# Mutating a minibinder against a pentapeptide repeat protein

The binder covers a surface made mostly of loops, where hydrophobic side chains lie among serines, aspartates and an arginine. That surface belongs to a pentapeptide repeat-containing protein from Actinomycetes, and the binder is a helical design of 70 residues. All structures and outcomes here are computed, not measured.

Target sequence: MKTDEAVLRQGPTEWNAYVRGRKAEGVRADLRDASLSGADLSGADLSHADLRGAVLTGSYMMSADLRGADLDGADLSEAYLIRADLANSRLVGAVLEGADLSGADLTGARLDPSFARSQVISDILTIWPD

Starting binder: PTEREVILAEVRELERIARHARKFSEEHKAKLRRDVIELGAEAARADLTEEERGRALEALFEAFMEIARG

Computed backbone of the complex, before any changes:
């Protein structure tokens, strides 16, 4: 298990303190292929993180900061992304079936061309990239 | 969307978030509590039916209590 993944699994409080130091040093979080199914990540600062291929099935990411994160190929099925900030993120090849994007901000996000909004839960506050 | 639609959507979002409040930091829980209070003020003065307002304020009170417990 990579160091970043191990710290993130301790929870968002520990993660946010840890990643603040890493960002001050210019170090990007490396969470590629992380095993985070059902993880408690609400309010986590995952901005600009490398989450390619991460397994985030059913994870709790309510109000998480995912701005500029690379989620290409990540499995976000049934994830709770209520009010998450996904602006300018990459989601090509990501699985979003059943994810809850109510109130989420996807401004500038790059979605897979095959993505259909009917795959997810959303509301009138969800901001779509186009 | 209308002010009514926005308020009712935000109430539903906070209801769902509050069920998992114990997973947030104390800083985020404090912010969530402030959001609930502010939305309650908006709901009290907005052009909602009496039934809509009653349900919204009840849901927000329960969300506040869940966050406080959490």
């Amino acid at each position: 298990m990579k160091t970043d993944e191990a710290v993130l699994r301790q929870g968002p409080t520990e993660w946010n303190a840890y990643v603040r130091g890493r960002k001050a040093e210019g170090v990007r979080a490396d969470l590629r292929d992380a095993s985070l199914s059902g993880a408690d990540l609400s309010g986590a600062d995952l901005s600009h993180a490398d989450l390619r291929g991460a397994v985030l099935t059913g994870s709790y990411m309510m109000s998480a900061d995912l701005r500029g994160a690379d989620l290409d190929g990540a499995d976000l099925s049934e994830a709770y992304l209520i009010r998450a900030d996904l602006a300018n993120s990459r989601l090509v090849g990501a699985v979003l079936e059943g994810a809850d994007l109510s109130g989420a901000d996807l401004t500038g996000a790059r979605l897979d061309p095959s993505f259909a909004r009917s795959q997810v839960i959303s509301d009138i506050l969800t901001i779509w990239p186009d | 969307p209308t002010e009514r639609e926005v308020i009712l959507a935000e109430v539903r979002e906070l209801e769902r978030i509050a069920r998992h409040a114990r997973k947030f930091s104390e800083e985020h829980k404090a912010k969530l509590r402030r959001d609930v209070i502010e939305l309650g003020a908006e709901a009290a003065r907005a052009d909602l039916t009496e039934e809509e307002r009653g349900r919204a304020l009840e849901a927000l009170f329960e969300a506040f209590m869940e966050i406080a417990r959490g």

Each round mutates the parent sequence, meaning the best binder so far, and mutations carry forward only where stated.

## Round 1: A9N and H20F

On the binder's first helix, A9 touches target I124 and L125, and H20 touches target Y60 and M62. If we introduce A9N and H20F, should we expect improvement?

Prediction: No, expect no meaningful change. Both positions keep their partners, and F20 adds target Y80 without evident benefit to the pair.

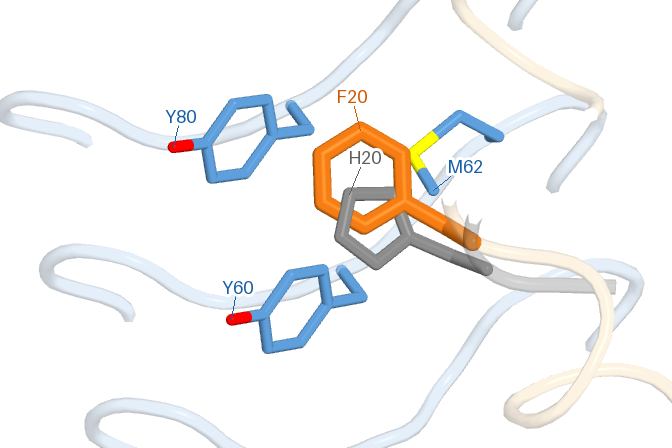
H20F beside target Y60, M62 and Y80, with the old side chain gray, the new one orange and target residues blue. Throughout, dashed lines are the polar contacts of just the one model drawn; the text goes by what most predictions agree on, which may be fewer bonds.

## Round 2: R16L and K23W

Binder R16 touches target I82, salt-bridges D100 and hydrogen-bonds to S102, while binder K23 salt-bridges target D40. Up, down or flat: how do R16L and K23W affect binding?

Prediction: Down. The variant cannot be placed reliably on the target, perhaps because neither hydrophobic replacement can pair with an aspartate.

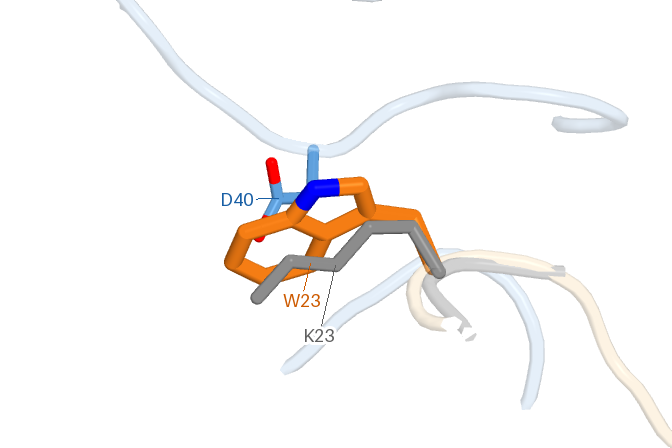
K23W near target D40, with the variant laid onto the earlier design's pose.

## Round 3: E13A and D35E

Binder E13 and, on the second helix, D35 both salt-bridge target R83. E13 also touches target I82 and S102 and hydrogen-bonds to the G103 backbone. Could you tell me whether E13A with D35E improves affinity?

Prediction: No, affinity drops. E35 keeps its bridge, but A13 only grazes I82 and R83. Alanine may be too small, or glutamate too long.

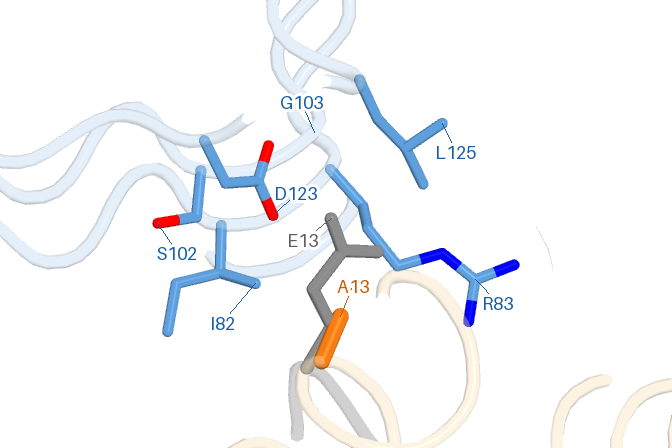
E13A among target I82, R83, S102 and G103.

## Round 4: R16K

Binder R16 lies against target I82 and bonds with D100 and S102. Should we expect R16K to improve the binder?

Prediction: Yes, improvement expected. Lysine keeps the same interactions, so the contacts do not explain the gain. R16K joins the parent sequence.

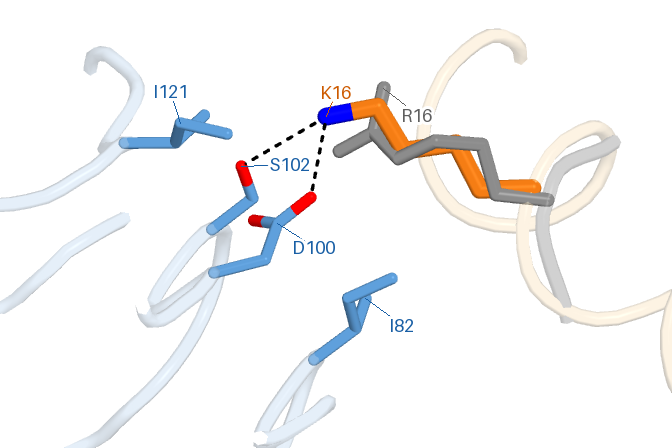
R16K beside target I82, D100, S102 and I121.

## Round 5: I17L and F24Y

Binder I17 rests on target M62, I82 and R83, and F24, in a binder loop, meets target S42 and M62. Do I17L and F24Y send binding up, down or leave it flat?

Prediction: Down. Both retain their partners, leaving the cause unclear. Leucine's different branching or tyrosine's hydroxyl may fit less well.

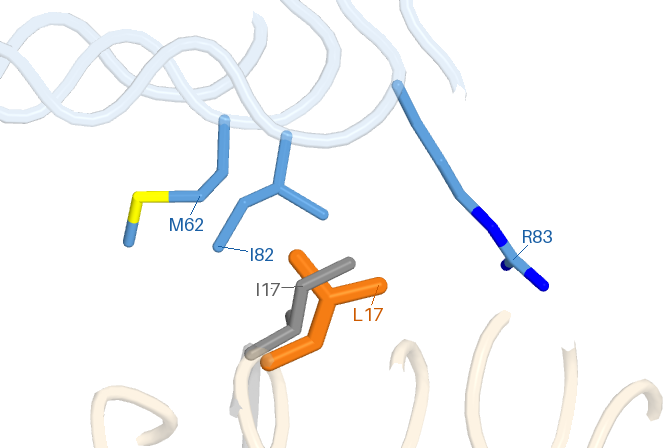
I17L beside target M62, I82 and R83.

## Round 6: E13R and H28Q

Binder E13 pairs with target R83 but lies near the like-charged D123. H28, on the binder's second helix, touches target G43. Would E13R with H28Q improve affinity?

Prediction: No, affinity drops sharply. No dependable binding arrangement emerges. Arginine could repel R83, though the share due to H28Q is unknown.

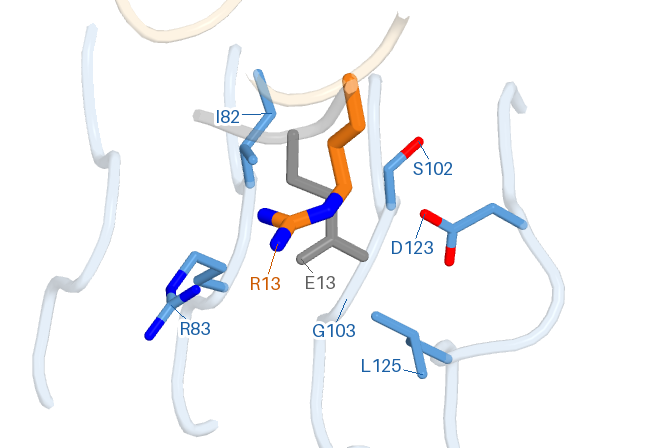
E13R among target I82, R83, S102 and D123.

## Round 7: K16R and D35Y

Binder K16 and D35 form salt bridges with target D100 and R83, respectively. If we introduce K16R and D35Y, should the binder improve?

Prediction: No, expect a large decline. The binder's placement becomes uncertain. Since the starting design accommodates R16, suspicion falls on losing the negative charge at position 35.

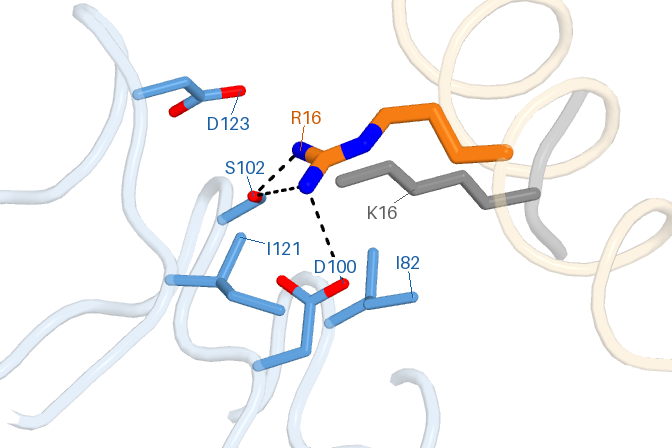
K16R near target I82, D100, S102 and D123.

## Round 8: E5I and I17V

Early in the binder's first helix, E5 touches target I124, while I17 spans target M62, I82 and R83. Up, down or flat with E5I and I17V?

Prediction: Far down. I5 still meets I124, but V17 loses R83. Valine may be too short for this site, although neither mutation is tested alone.

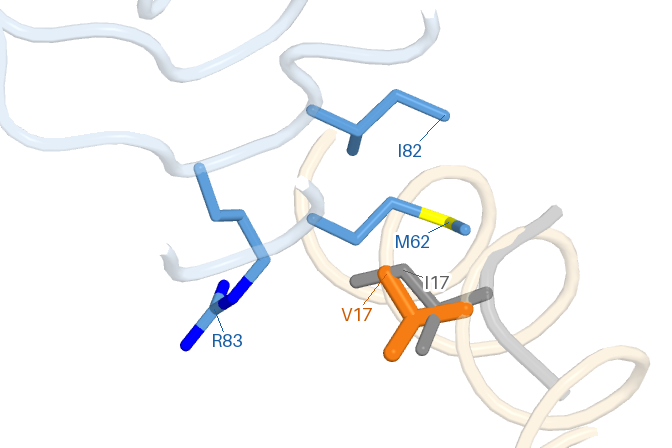
I17V beside target M62, I82 and R83.

## Round 9: E5Y and K16I

Binder E5 contacts target I124, and binder K16 engages target I82, D100 and S102. Could you say whether E5Y with K16I improves affinity?

Prediction: No, affinity falls steeply. Y5 hardly reaches I124, and I16 retains only I82. Losing lysine's salt bridge and hydrogen bond probably contributes.

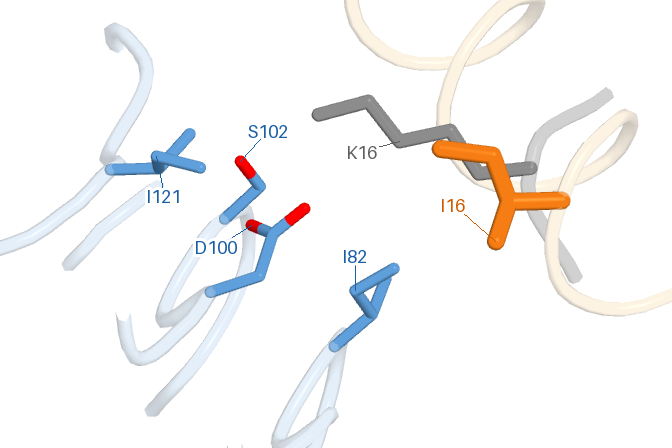
K16I beside target I82, D100, S102 and I121.

## Round 10: K16H and S25A

Binder K16 bonds with target D100 and S102, while S25, in the binder's loop, skims target T13. Should we expect improvement from K16H and S25A?

Prediction: No, expect a decline. A25 gains target P12, G43 and a backbone hydrogen bond with S42, but H16 keeps only I82. Histidine, shorter and mostly neutral, seems a poor substitute for lysine.

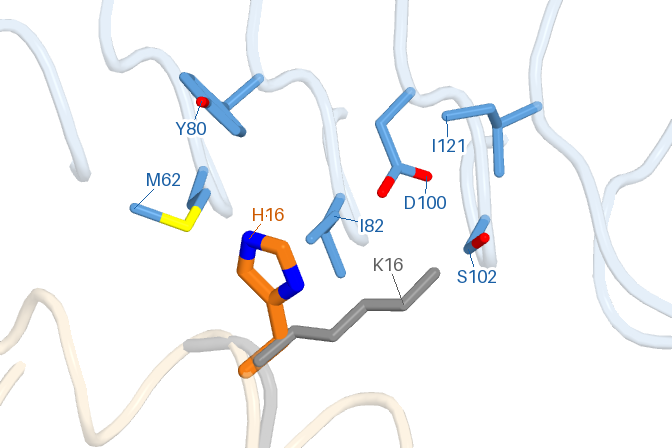
K16H among target Y80, I82, D100 and S102.

## Round 11: E13I and F24T

Binder E13 bonds with target R83 and G103, close to the acidic D123. Binder F24 lies against target S42 and M62. Up, down or flat: what do E13I and F24T do to binding?

Prediction: Up. I13 nestles against target I82, R83, S102 and L125, while T24 only brushes S42. Hydrophobic contact and relief from D123's repulsion may outweigh the lost bonds, but the mutations' effects cannot be separated. Both enter the parent sequence.

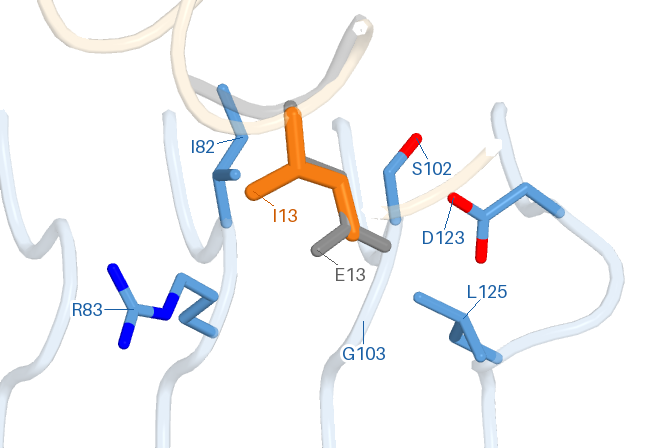
E13I among target I82, R83, S102, D123 and L125.

## Round 12: I13T

Binder I13 now contacts target I82, R83, S102 and L125. Would you tell me whether I13T improves affinity?

Prediction: No, affinity drops. T13 holds only S102, and binder V6 loses target L125. Threonine is also branched but is smaller and polar, which suggests that hydrophobic bulk matters here.

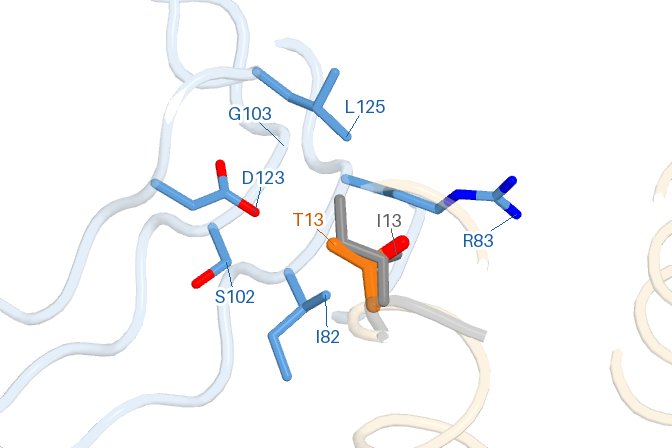
I13T among target I82, R83, S102 and L125.

## Round 13: E5P and K16L

Binder E5 now only grazes target I124, while binder K16 still engages target I82, D100 and S102. If we introduce E5P and K16L, should we expect improvement?

Prediction: No, expect a decline. P5 remains peripheral, and L16 touches I82 without either polar bond. That loss is a likely cause, and proline may also disturb the helix.

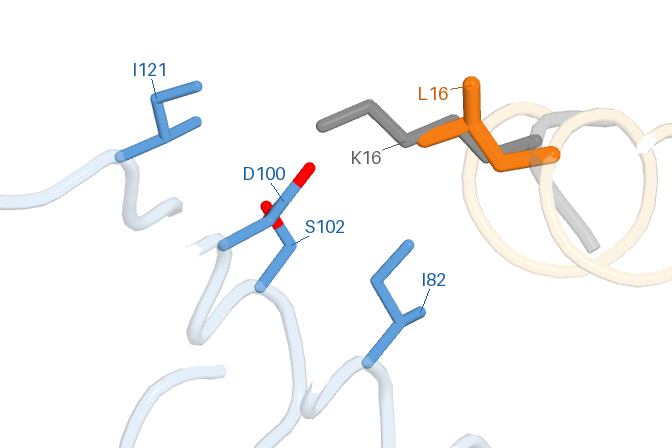
K16L beside target I82, D100, S102 and I121.

## Round 14: L14K and K23D

Binder L14 brushes target R83, and binder K23 touches target Y60 and salt-bridges D40. Is binding up, down or flat with L14K and K23D?

Prediction: Sharply down. K14 brings positive charge near R83, and D23 keeps Y60 but loses D40. Both charge changes plausibly hurt, despite a new bridge from binder E10 to R83.

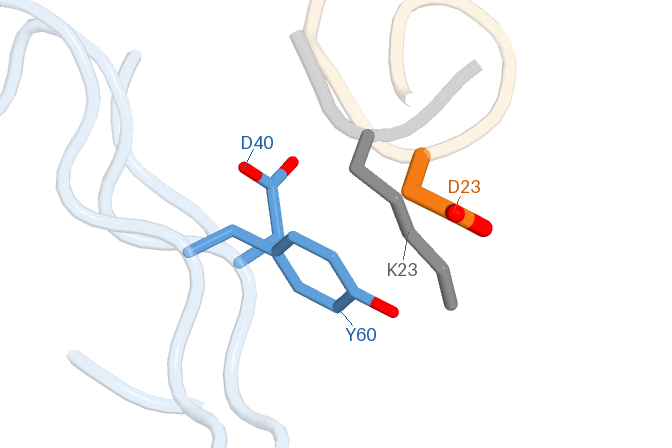
K23D beside target D40 and Y60.

## Round 15: I13M and D35E

Binder I13 sits against target I82, R83, S102 and L125, and binder D35 pairs with R83. Does I13M with D35E improve affinity?

Prediction: No, affinity drops greatly. M13 keeps those partners and adds target G103, and E35 keeps the bridge, so the contacts offer no clear explanation. D35E also appears in round 3's decline, hinting that its extra length is unwelcome.

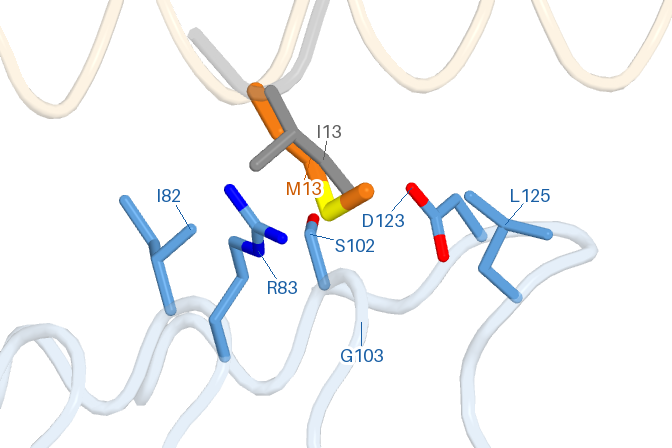
I13M among target I82, R83, S102, G103 and L125.

## Round 16: H28F and E66R

Binder H28 now touches target M62 and hydrogen-bonds to S63. E66, on the binder's third helix, has no lasting target contact. Should H28F and E66R improve the binder?

Prediction: Yes, a large improvement is expected. F28 covers target S42, G43, M62 and S63, while binder S25 and E27 gain hydrogen bonds to target D40 and T13, respectively. R66 finds no steady partner, so the hydrophobic ring's broader fit is the likelier cause, though it is not tested alone. Both mutations carry forward.

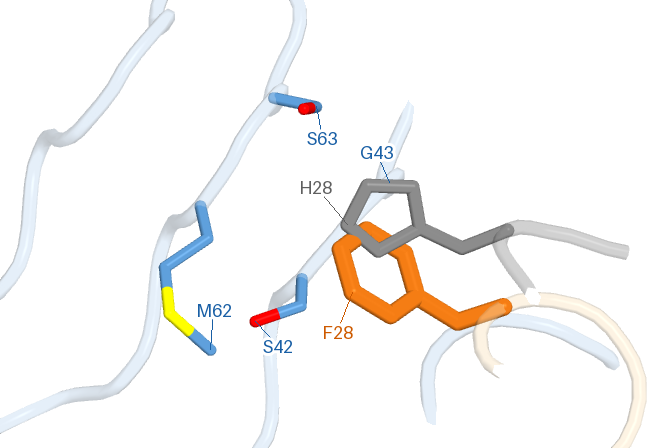
H28F beside target S42, G43, M62 and S63.

## Round 17: A9G

Binder A9 rests against target I124 and L125. Up, down or flat: how does A9G affect binding?

Prediction: Flat. G9 scarcely meets L125, while binder E5 picks up I124, possibly offsetting the missing methyl group.

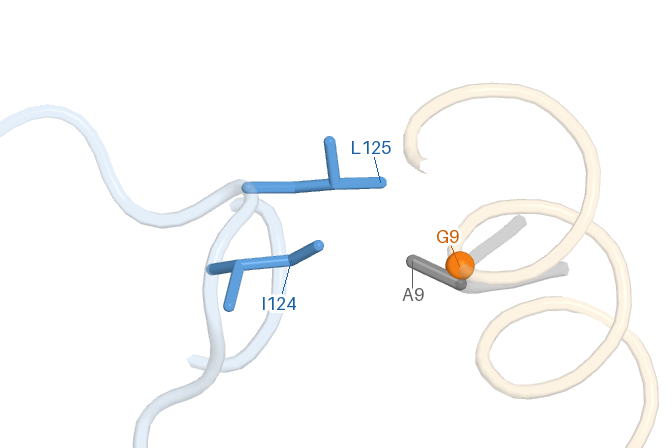
A9G beside target I124 and L125.

## Round 18: K23L

In the current parent sequence, binder K23 leans on target Y60. May I ask whether K23L improves affinity?

Prediction: No, affinity drops. L23 only skims target D40, binder H20 loses target Y60 and M62, and binder S25 loses its bond to D40. The region seems to shift, and new contacts from binder R22 and T24 apparently fail to compensate.

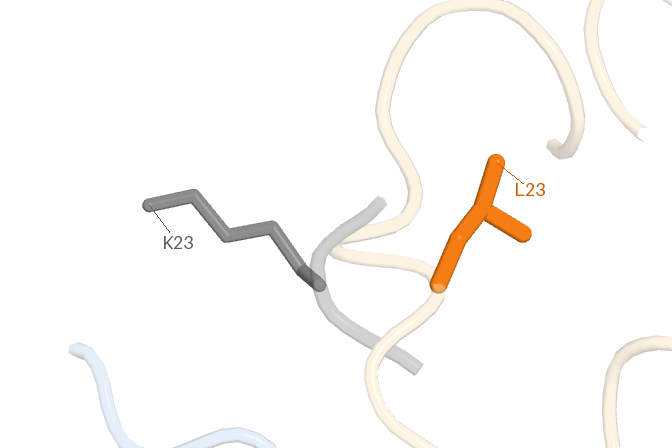
K23L with the old binder laid onto the new pose and no target residue close enough to draw.

## Round 19: E27D

E27, on the binder's second helix, hydrogen-bonds to target T13. If we introduce E27D, should we expect improvement?

Prediction: No, expect no meaningful change. D27 keeps the bond and rests against T13, suggesting that either acidic side chain can reach.

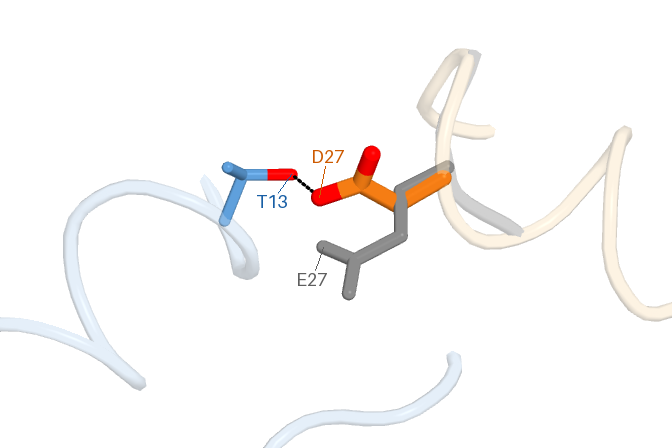
E27D beside target T13.

## What does this target want from a binder?

The best design comes from round 16. It carries E13I, R16K, F24T, H28F and E66R, and is predicted to bind far better than the start, with a confidently modelled interface.

Final binder: PTEREVILAEVRILEKIARHARKTSEEFKAKLRRDVIELGAEAARADLTEEERGRALEALFEAFMRIARG

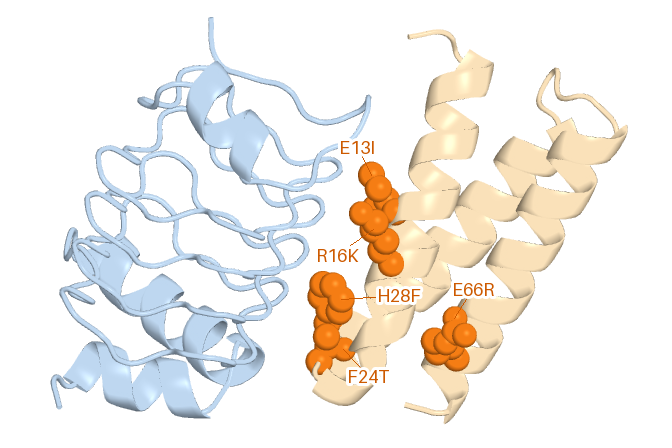
The final complex, with the target pale blue, the binder pale orange and side chains that differ from the start as orange spheres.

The predictions favor a hydrophobic center, with binder isoleucines at 13 and 17 covering target M62, I82, R83 and L125. They also favor the design with phenylalanine at 28, lying across target S42, G43, M62 and S63. Around these they prefer matched charges: lysine at binder position 16 for target D100 and its neighbor S102, and aspartate at 35 for target R83. Lysine is also preferred at 23, beside target Y60. Binder positions 9, 20 and 27 appear tolerant of the changes tried.

The predictions disfavor shrinking binder residue 13 or 17, removing the charge at 16, 23 or 35, and placing positive side chains near target R83. Much of this evidence comes from paired mutations, so individual blame is tentative. Even variants that preserve their contacts can fare worse, which suggests that side-chain shape matters along with chemistry.